# Designing a minibinder for a Xenorhabdus inclusion body protein

The target is an inclusion body protein from Xenorhabdus, possibly one domain of it.

Target sequence: MADINMSIALDLKNIVALNSLSKNVSQTVKLNSRYVHLLALNDDDSFKDYSGKIATIPKAKVGDNANLVVVNYSEYDSVLSAVLIKYEVVNSRDSVDNIHVVSDSVKRLAIDDTVNMDNNEEFIDVQLYYWTSRIEKLNVTEKYNGLLKIYSGEDFLGYASFEQSIKYTG

Starting binder: SWPVEFFKQMMRSIFKKHGFSEEEFSAFLDSAERGDFSIADRIAAILSPRERALFRLALRQYLQYRRIERRRQ

Folding the sequences together gives this model.
Amino acid sequence: MADINMSIALDLKNIVALNSLSKNVSQTVKLNSRYVHLLALNDDDSFKDYSGKIATIPKAKVGDNANLVVVNYSEYDSVLSAVLIKYEVVNSRDSVDNIHVVSDSVKRLAIDDTVNMDNNEEFIDVQLYYWTSRIEKLNVTEKYNGLLKIYSGEDFLGYASFEQSIKYTG
Amino acid sequence: SWPVEFFKQMMRSIFKKHGFSEEEFSAFLDSAERGDFSIADRIAAILSPRERALFRLALRQYLQYRRIERRRQ
């Protein structure tokens, strides 16, 4: 089966500038969808930005892997980064199954639920790992919640969360 | 790795949309991997602001993931 690859590019400059992030996970800031840019390949081999929209992802098949990395949405170099430490379905409608992280062995401890969230500074490199799931049903919209740790260089700034709705079509 | 190919394909689609050949795209990538961004700057100059942001994002991510891959080999 095939891979369906996506990137969530986060507008980290404005997220940090316009929100009071907290290092207390119970006070996680819920991000406005305008800061969240799901990028994916569309039908004609051009990329589409689904910011503020349900992401309708074409050419999917049952059994395909849906893959996701998180990056900074910035035209220029930036010391800001984000680590997606949790990614889960809200009220499953059977669209995907087995959401989990795939990591390089060097970075494997950074995403595991057994790692203390306050210690996520250890050996994290968001570019070395990704989240994956298996597509089980087409033409069903599911909403996903992501939990982020946001950094400036090595300085942990706080938690943020996002929602993104995705519909896989054939 | 798939992130390398994903961001490479993003840049390739921008080149294709603007009428550049696969040979021109390959030459661009080779020069960027050597640290020569003169071609990248010329391409960015003809893009809309949104397209340019996506192009520069993709180039940064491609180079970062490529560096990580080379360190692993």

All structures and outcomes here are computed predictions of binding, not measurements.

## Round 1

Binder Phe6, in helix 1, lies against target strand residues Asn5, Met6, Ser7, Leu39 and Phe47. What follows from Phe6 to Asp?

Result: The variant scores far below the starting design and cannot be placed reliably on the target. A small, charged side chain probably suits this partly hydrophobic patch poorly.

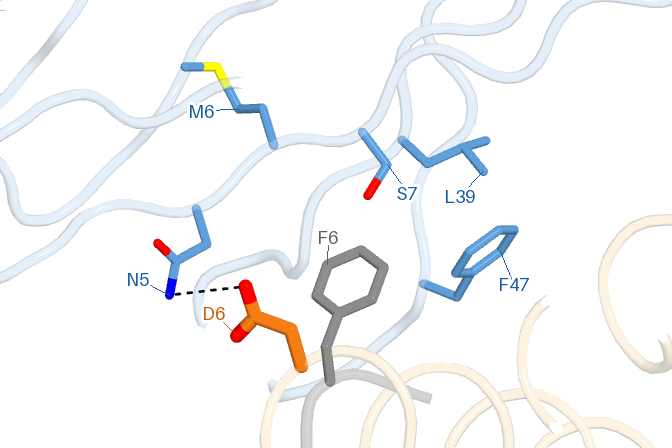
Phe6 to Asp near target Leu39 and Phe47, with the old side chain gray, the new one orange and target residues blue. Here and below, any dashes link polar atoms that lie close in one sampled model; the description keeps to bonds found in a majority of the models.

## Round 2

Binder Met10 touches target Leu39 and Phe47, while Leu54, in helix 4, touches Leu39. How do Met10 to Ile and Leu54 to Met fare together?

Result: Scoring above the start, this design becomes the current lead. Ile10 keeps target Phe47, and Met54 spans Leu39, Phe47 and Tyr73. Flexible methionine may fill this hydrophobic patch better, though neither substitution is tested alone.

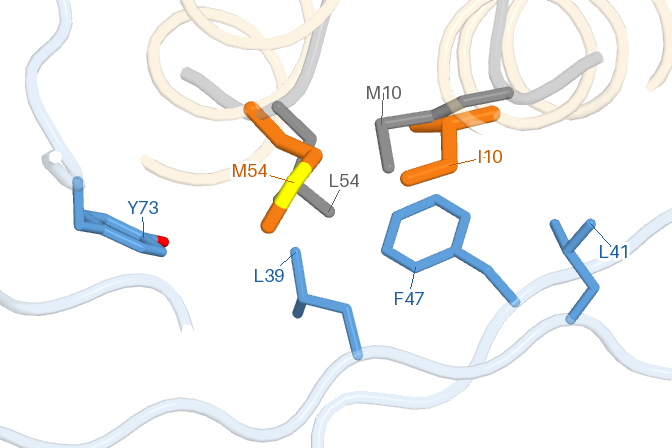
Met10 to Ile and Leu54 to Met, with target Leu39, Phe47 and Tyr73.

## Round 3

In helix 4, binder Arg56 meets target loop residue Glu75, and Leu57 meets Val71 and Tyr73. What do Arg56 to Gln and Leu57 to Ile do?

Result: The pair scores well below the current lead. Gln56 only grazes target Glu75, Ile57 loses Val71, and binder Arg52 loses its salt bridge to Glu75. Both reduced positive charge and altered side-chain shape could contribute.

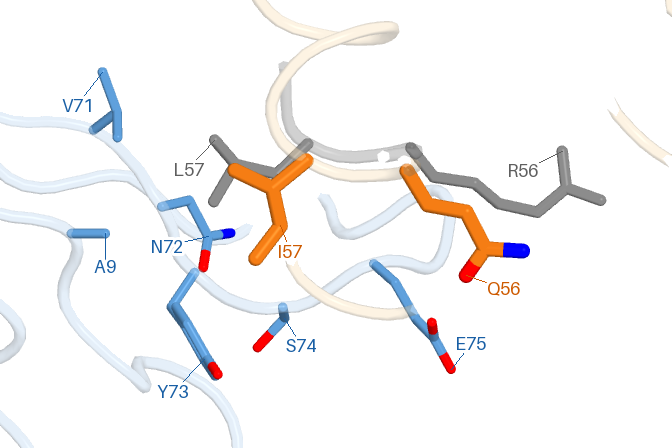
Arg56 to Gln and Leu57 to Ile, with target Val71, Tyr73 and Glu75.

## Round 4

Binder Lys16, in helix 1, forms a salt bridge with target loop residue Asp45. What is the effect of Lys16 to Asn?

Result: It scores below the current lead. Short, neutral Asn16 hardly reaches target Asp45, suggesting that the charge pair helps, although the distant bridge from binder Arg52 to target Glu75 also disappears.

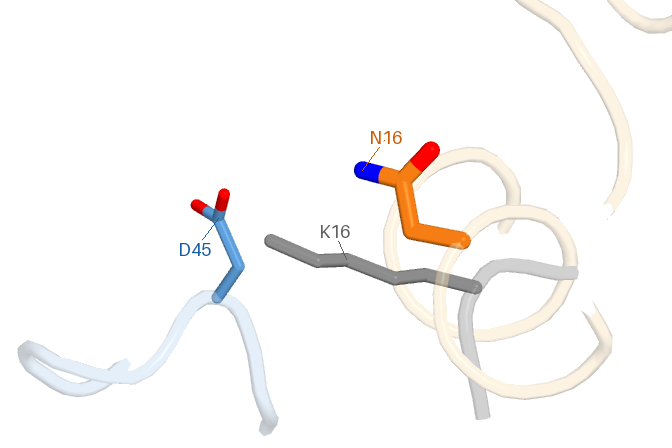
Lys16 to Asn beside target Asp45.

## Round 5

Binder Phe7 rests on target Ser7, Val69 and Val71, and Lys16 pairs with Asp45. What happens with Phe7 to Leu and Lys16 to Phe?

Result: The design scores far below the current lead, with no dependable binding arrangement. Removing either the aromatic ring or the charge could be responsible.

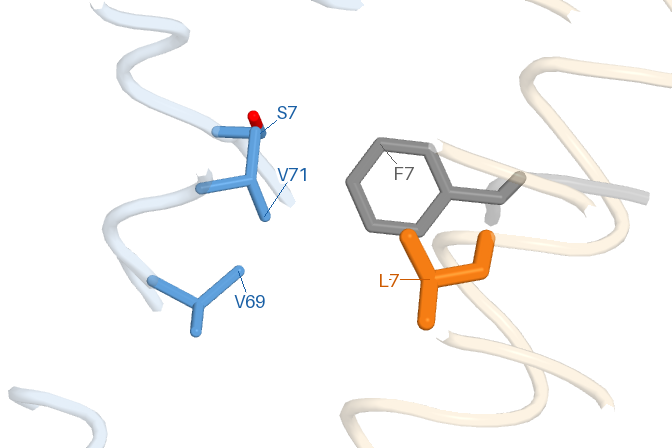
Phe7 to Leu, with target Ser7, Val69 and Val71.

## Round 6

Binder Gln9 touches target Leu41, and Ile68, late in helix 4, touches Leu128. How does the design respond to Gln9 to Trp and Ile68 to Phe?

Result: Its position on the target becomes uncertain, and it scores far below the current lead. One or both rings may be too bulky.

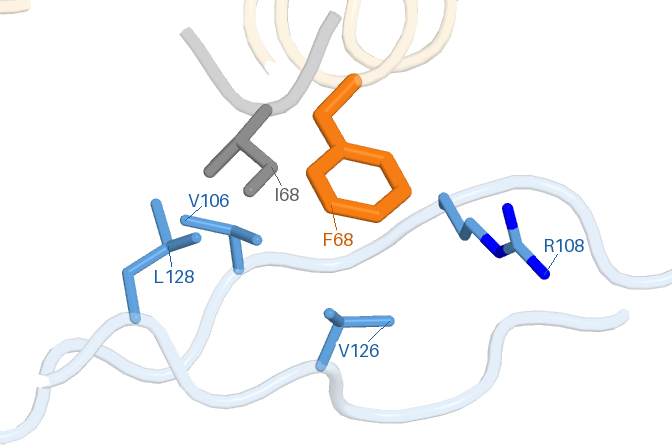
Ile68 to Phe, with target Val106, Val126 and Leu128.

## Round 7

Binder Met54 sits among target Leu39, Phe47 and Tyr73. What does Met54 to Glu bring?

Result: This substitution scores well below the current lead. Glu54 retains only target Phe47 and approaches Asp49. Lost hydrophobic packing and repulsion between like charges are the likely causes.

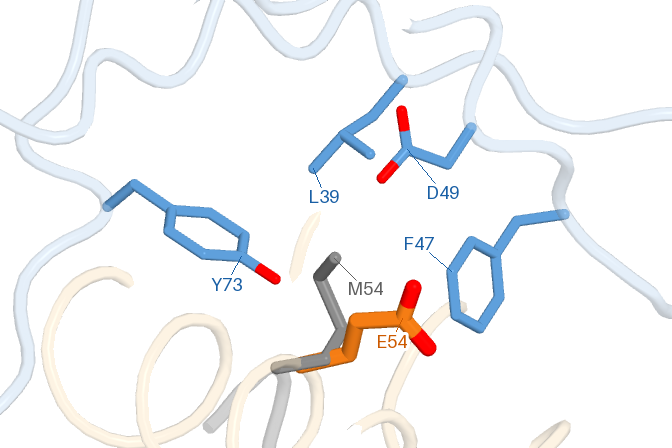
Met54 to Glu, with target Leu39, Phe47, Asp49 and Tyr73.

## Round 8

Binder Gln9 contacts target Leu41, and Arg56 contacts Glu75. Where do Gln9 to Met and Arg56 to Tyr leave the design?

Result: It scores far below the current lead. Met9 keeps target Leu41, but Tyr56 makes no lasting contact, and the bridges from binder Arg52 and Arg60 to target Glu75 and Asp77 vanish. This hints, without isolating it, that the acidic loop prefers arginine at 56.

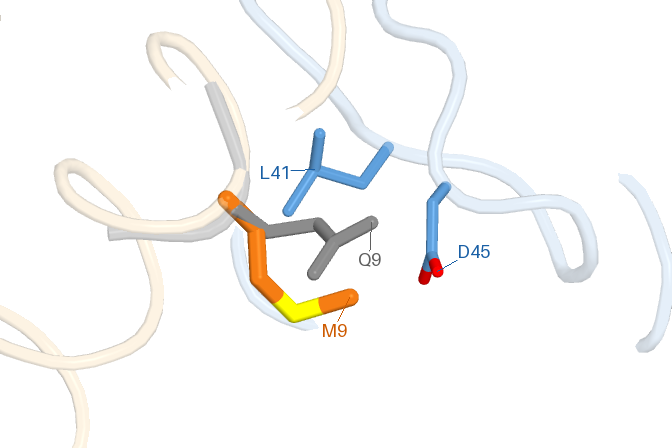
Gln9 to Met, with target Leu41 and Asp45.

## Round 9

Along helix 4, binder Leu57 touches target Val71 and Tyr73, Gln61 touches Val71, and Arg67 brushes Arg108. What comes of Leu57 to Tyr, Gln61 to Asn and Arg67 to Met?

Result: The trio scores far below the current lead and yields no trustworthy complex. A buried tyrosine hydroxyl or a shortened residue 61 might be costly, but their effects cannot be separated.

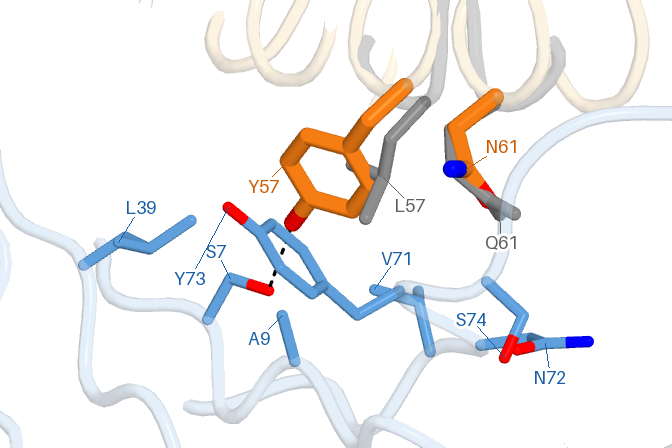
Leu57 to Tyr and Gln61 to Asn, with target Leu39, Val71 and Tyr73.

## Round 10

Binder Leu57 lies against target Val71 and Tyr73. How does Leu57 to Phe compare?

Result: It scores above the current lead and replaces it. Phe57 keeps both contacts and adds target Ala9, Leu39 and Asn72, while binder Gln61 gains a hydrogen bond to the Asn72 backbone. A ring without a hydroxyl seems to fill this largely nonpolar site better than leucine.

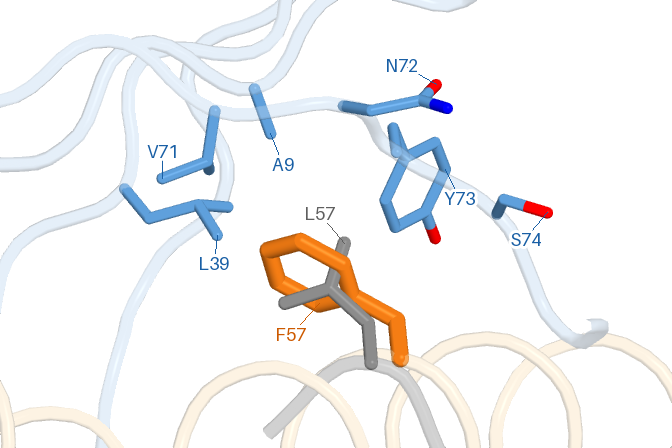
Leu57 to Phe, with target Ala9, Leu39, Val71, Asn72 and Tyr73.

## Round 11

Binder Gln9 touches target Leu41, Phe28 in helix 2 has no regular target partner, and Ala53 in helix 4 touches Glu75. What do Gln9 to Lys, Phe28 to Val and Ala53 to Arg produce?

Result: The combination scores above the current lead, and all three substitutions carry forward. Lys9 keeps target Leu41, and Val28 stays off the interface. Arg53 forms a salt bridge with target Asp11 and touches Tyr73 and Glu75. Binder Arg56 gains a bridge to target Glu75 and a hydrogen bond to Tyr76. Better charge matching is plausible, though no single substitution can take the credit.

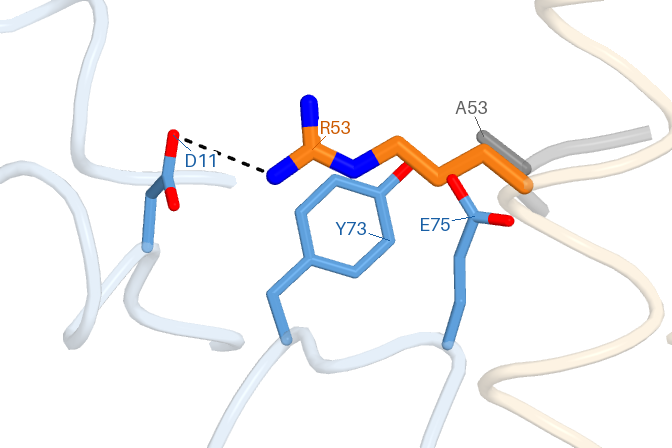
Ala53 to Arg, with target Asp11, Tyr73 and Glu75.

## Round 12

Near the binder's end, Arg72 pairs with target Asp104 and touches Val106. What does Arg72 to Lys do?

Result: It scores about level with the current lead, which stays. Lys72 keeps the salt bridge but loses target Val106, so either positive side chain appears adequate.

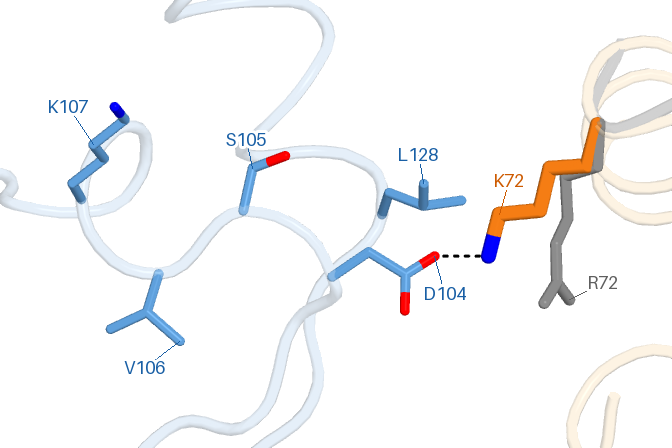
Arg72 to Lys, with target Asp104 and Val106.

## Round 13

Binder Arg67, in helix 4, now has no persistent target contact. What follows from Arg67 to Glu?

Result: The design scores much the same and is not adopted. Glu67 also stays clear of the target, which probably explains why reversing the charge matters little.

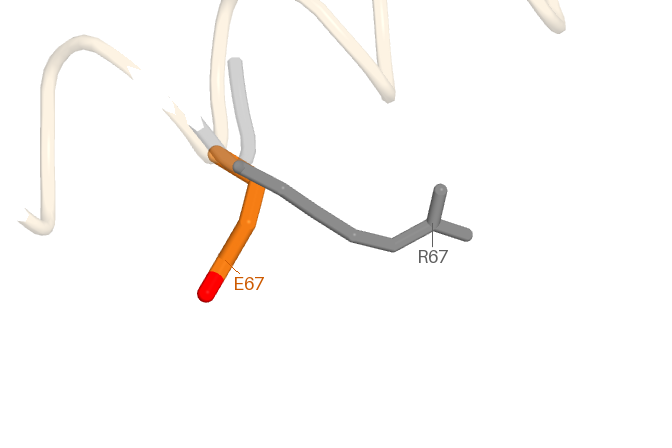
Arg67 to Glu, with no target residue close enough to draw.

## Round 14

In helix 4, binder Leu59 is off the interface and Tyr65 touches target Leu128. How do Leu59 to Val and Tyr65 to Phe fare?

Result: They score on a par with the current lead, which is retained. Val59 remains uninvolved, while Phe65 keeps target Leu128 and adds Val71. The tyrosine hydroxyl seems dispensable.

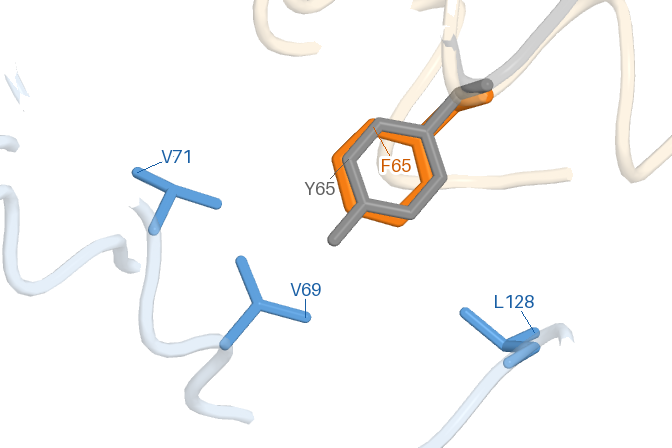
Tyr65 to Phe, with target Val69, Val71 and Leu128.

## Round 15

Binder Phe6 covers target Asn5 through Ser7 and Leu39 through Leu41, Phe57 fills the site by Val71 and Tyr73, and Ile68 touches Val126. What happens with Phe6 to Trp, Phe57 to Leu and Ile68 to Glu?

Result: The variant scores far below the current lead, and its placement is unreliable. Restoring Leu57 undoes the gain from round 10. Crowding at 6 or a charge against target Val126 may add to the loss.

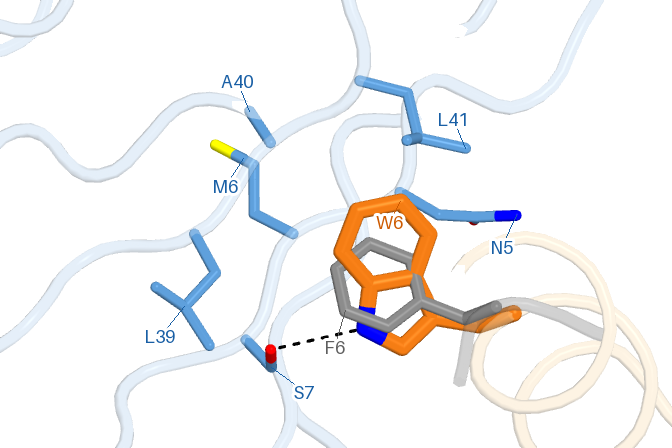
Phe6 to Trp, with target Asn5, Ser7, Leu39 and Leu41.

## Round 16

Binder Pro3, at the start of helix 1, touches target Leu128. What is the effect of Pro3 to Glu?

Result: The two designs score about alike, so the current lead stands. Glu3 only skims target Tyr130, and binder Ile68 replaces Tyr65 against Leu128. This edge of the interface appears tolerant.

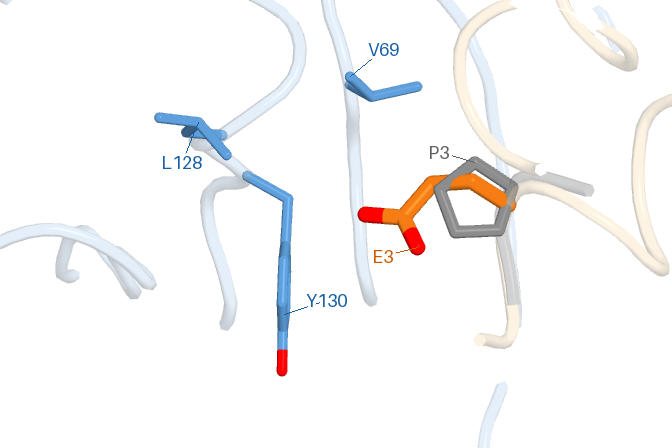
Pro3 to Glu, with target Val69, Leu128 and Tyr130.

## What this target wants

The best design comes from round 11 and scores far above the start, with a confidently predicted interface. It carries Gln9 to Lys, Met10 to Ile, Phe28 to Val, Ala53 to Arg, Leu54 to Met and Leu57 to Phe.

Final binder: SWPVEFFKKIMRSIFKKHGFSEEEFSAVLDSAERGDFSIADRIAAILSPRERRMFRFALRQYLQYRRIERRRQ

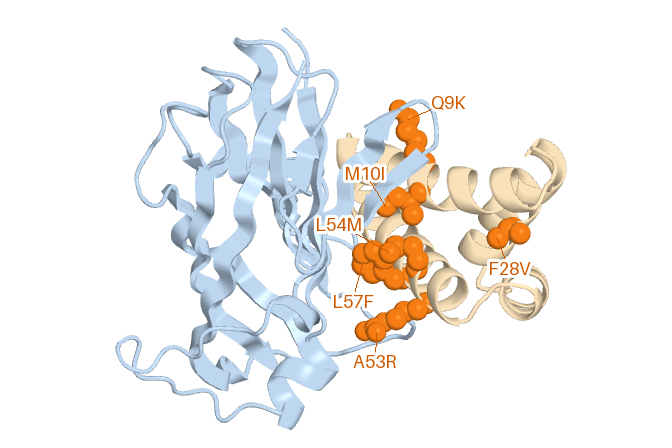
The final complex, with the target pale blue, the binder pale orange and side chains that differ from the start as orange spheres.

The predictions favor hydrophobic side chains from helices 1 and 4 against the target's strands. Binder Phe6, Met54 and Phe57 have the clearest support, gathering around target Leu39. Binder Trp2, Phe7 and Ile10 extend that surface, though none is tested alone.

Around this core, the predictions favor positive binder residues facing target acids: Lys16 with Asp45, Arg53 with Asp11, Arg56 with Glu75, Arg60 with Asp77, and arginine or lysine at 72 with Asp104. Binder positions 3, 59 and 67 tolerate the changes tried, and 65 accepts tyrosine or phenylalanine.

They disfavor acidic residues at binder positions 6 and 54 and loss of the charge at 16. Replacing Arg56, putting Ile or Tyr at 57, and adding larger rings at 6, 9 or 68 also look risky, though that evidence comes only from combined substitutions.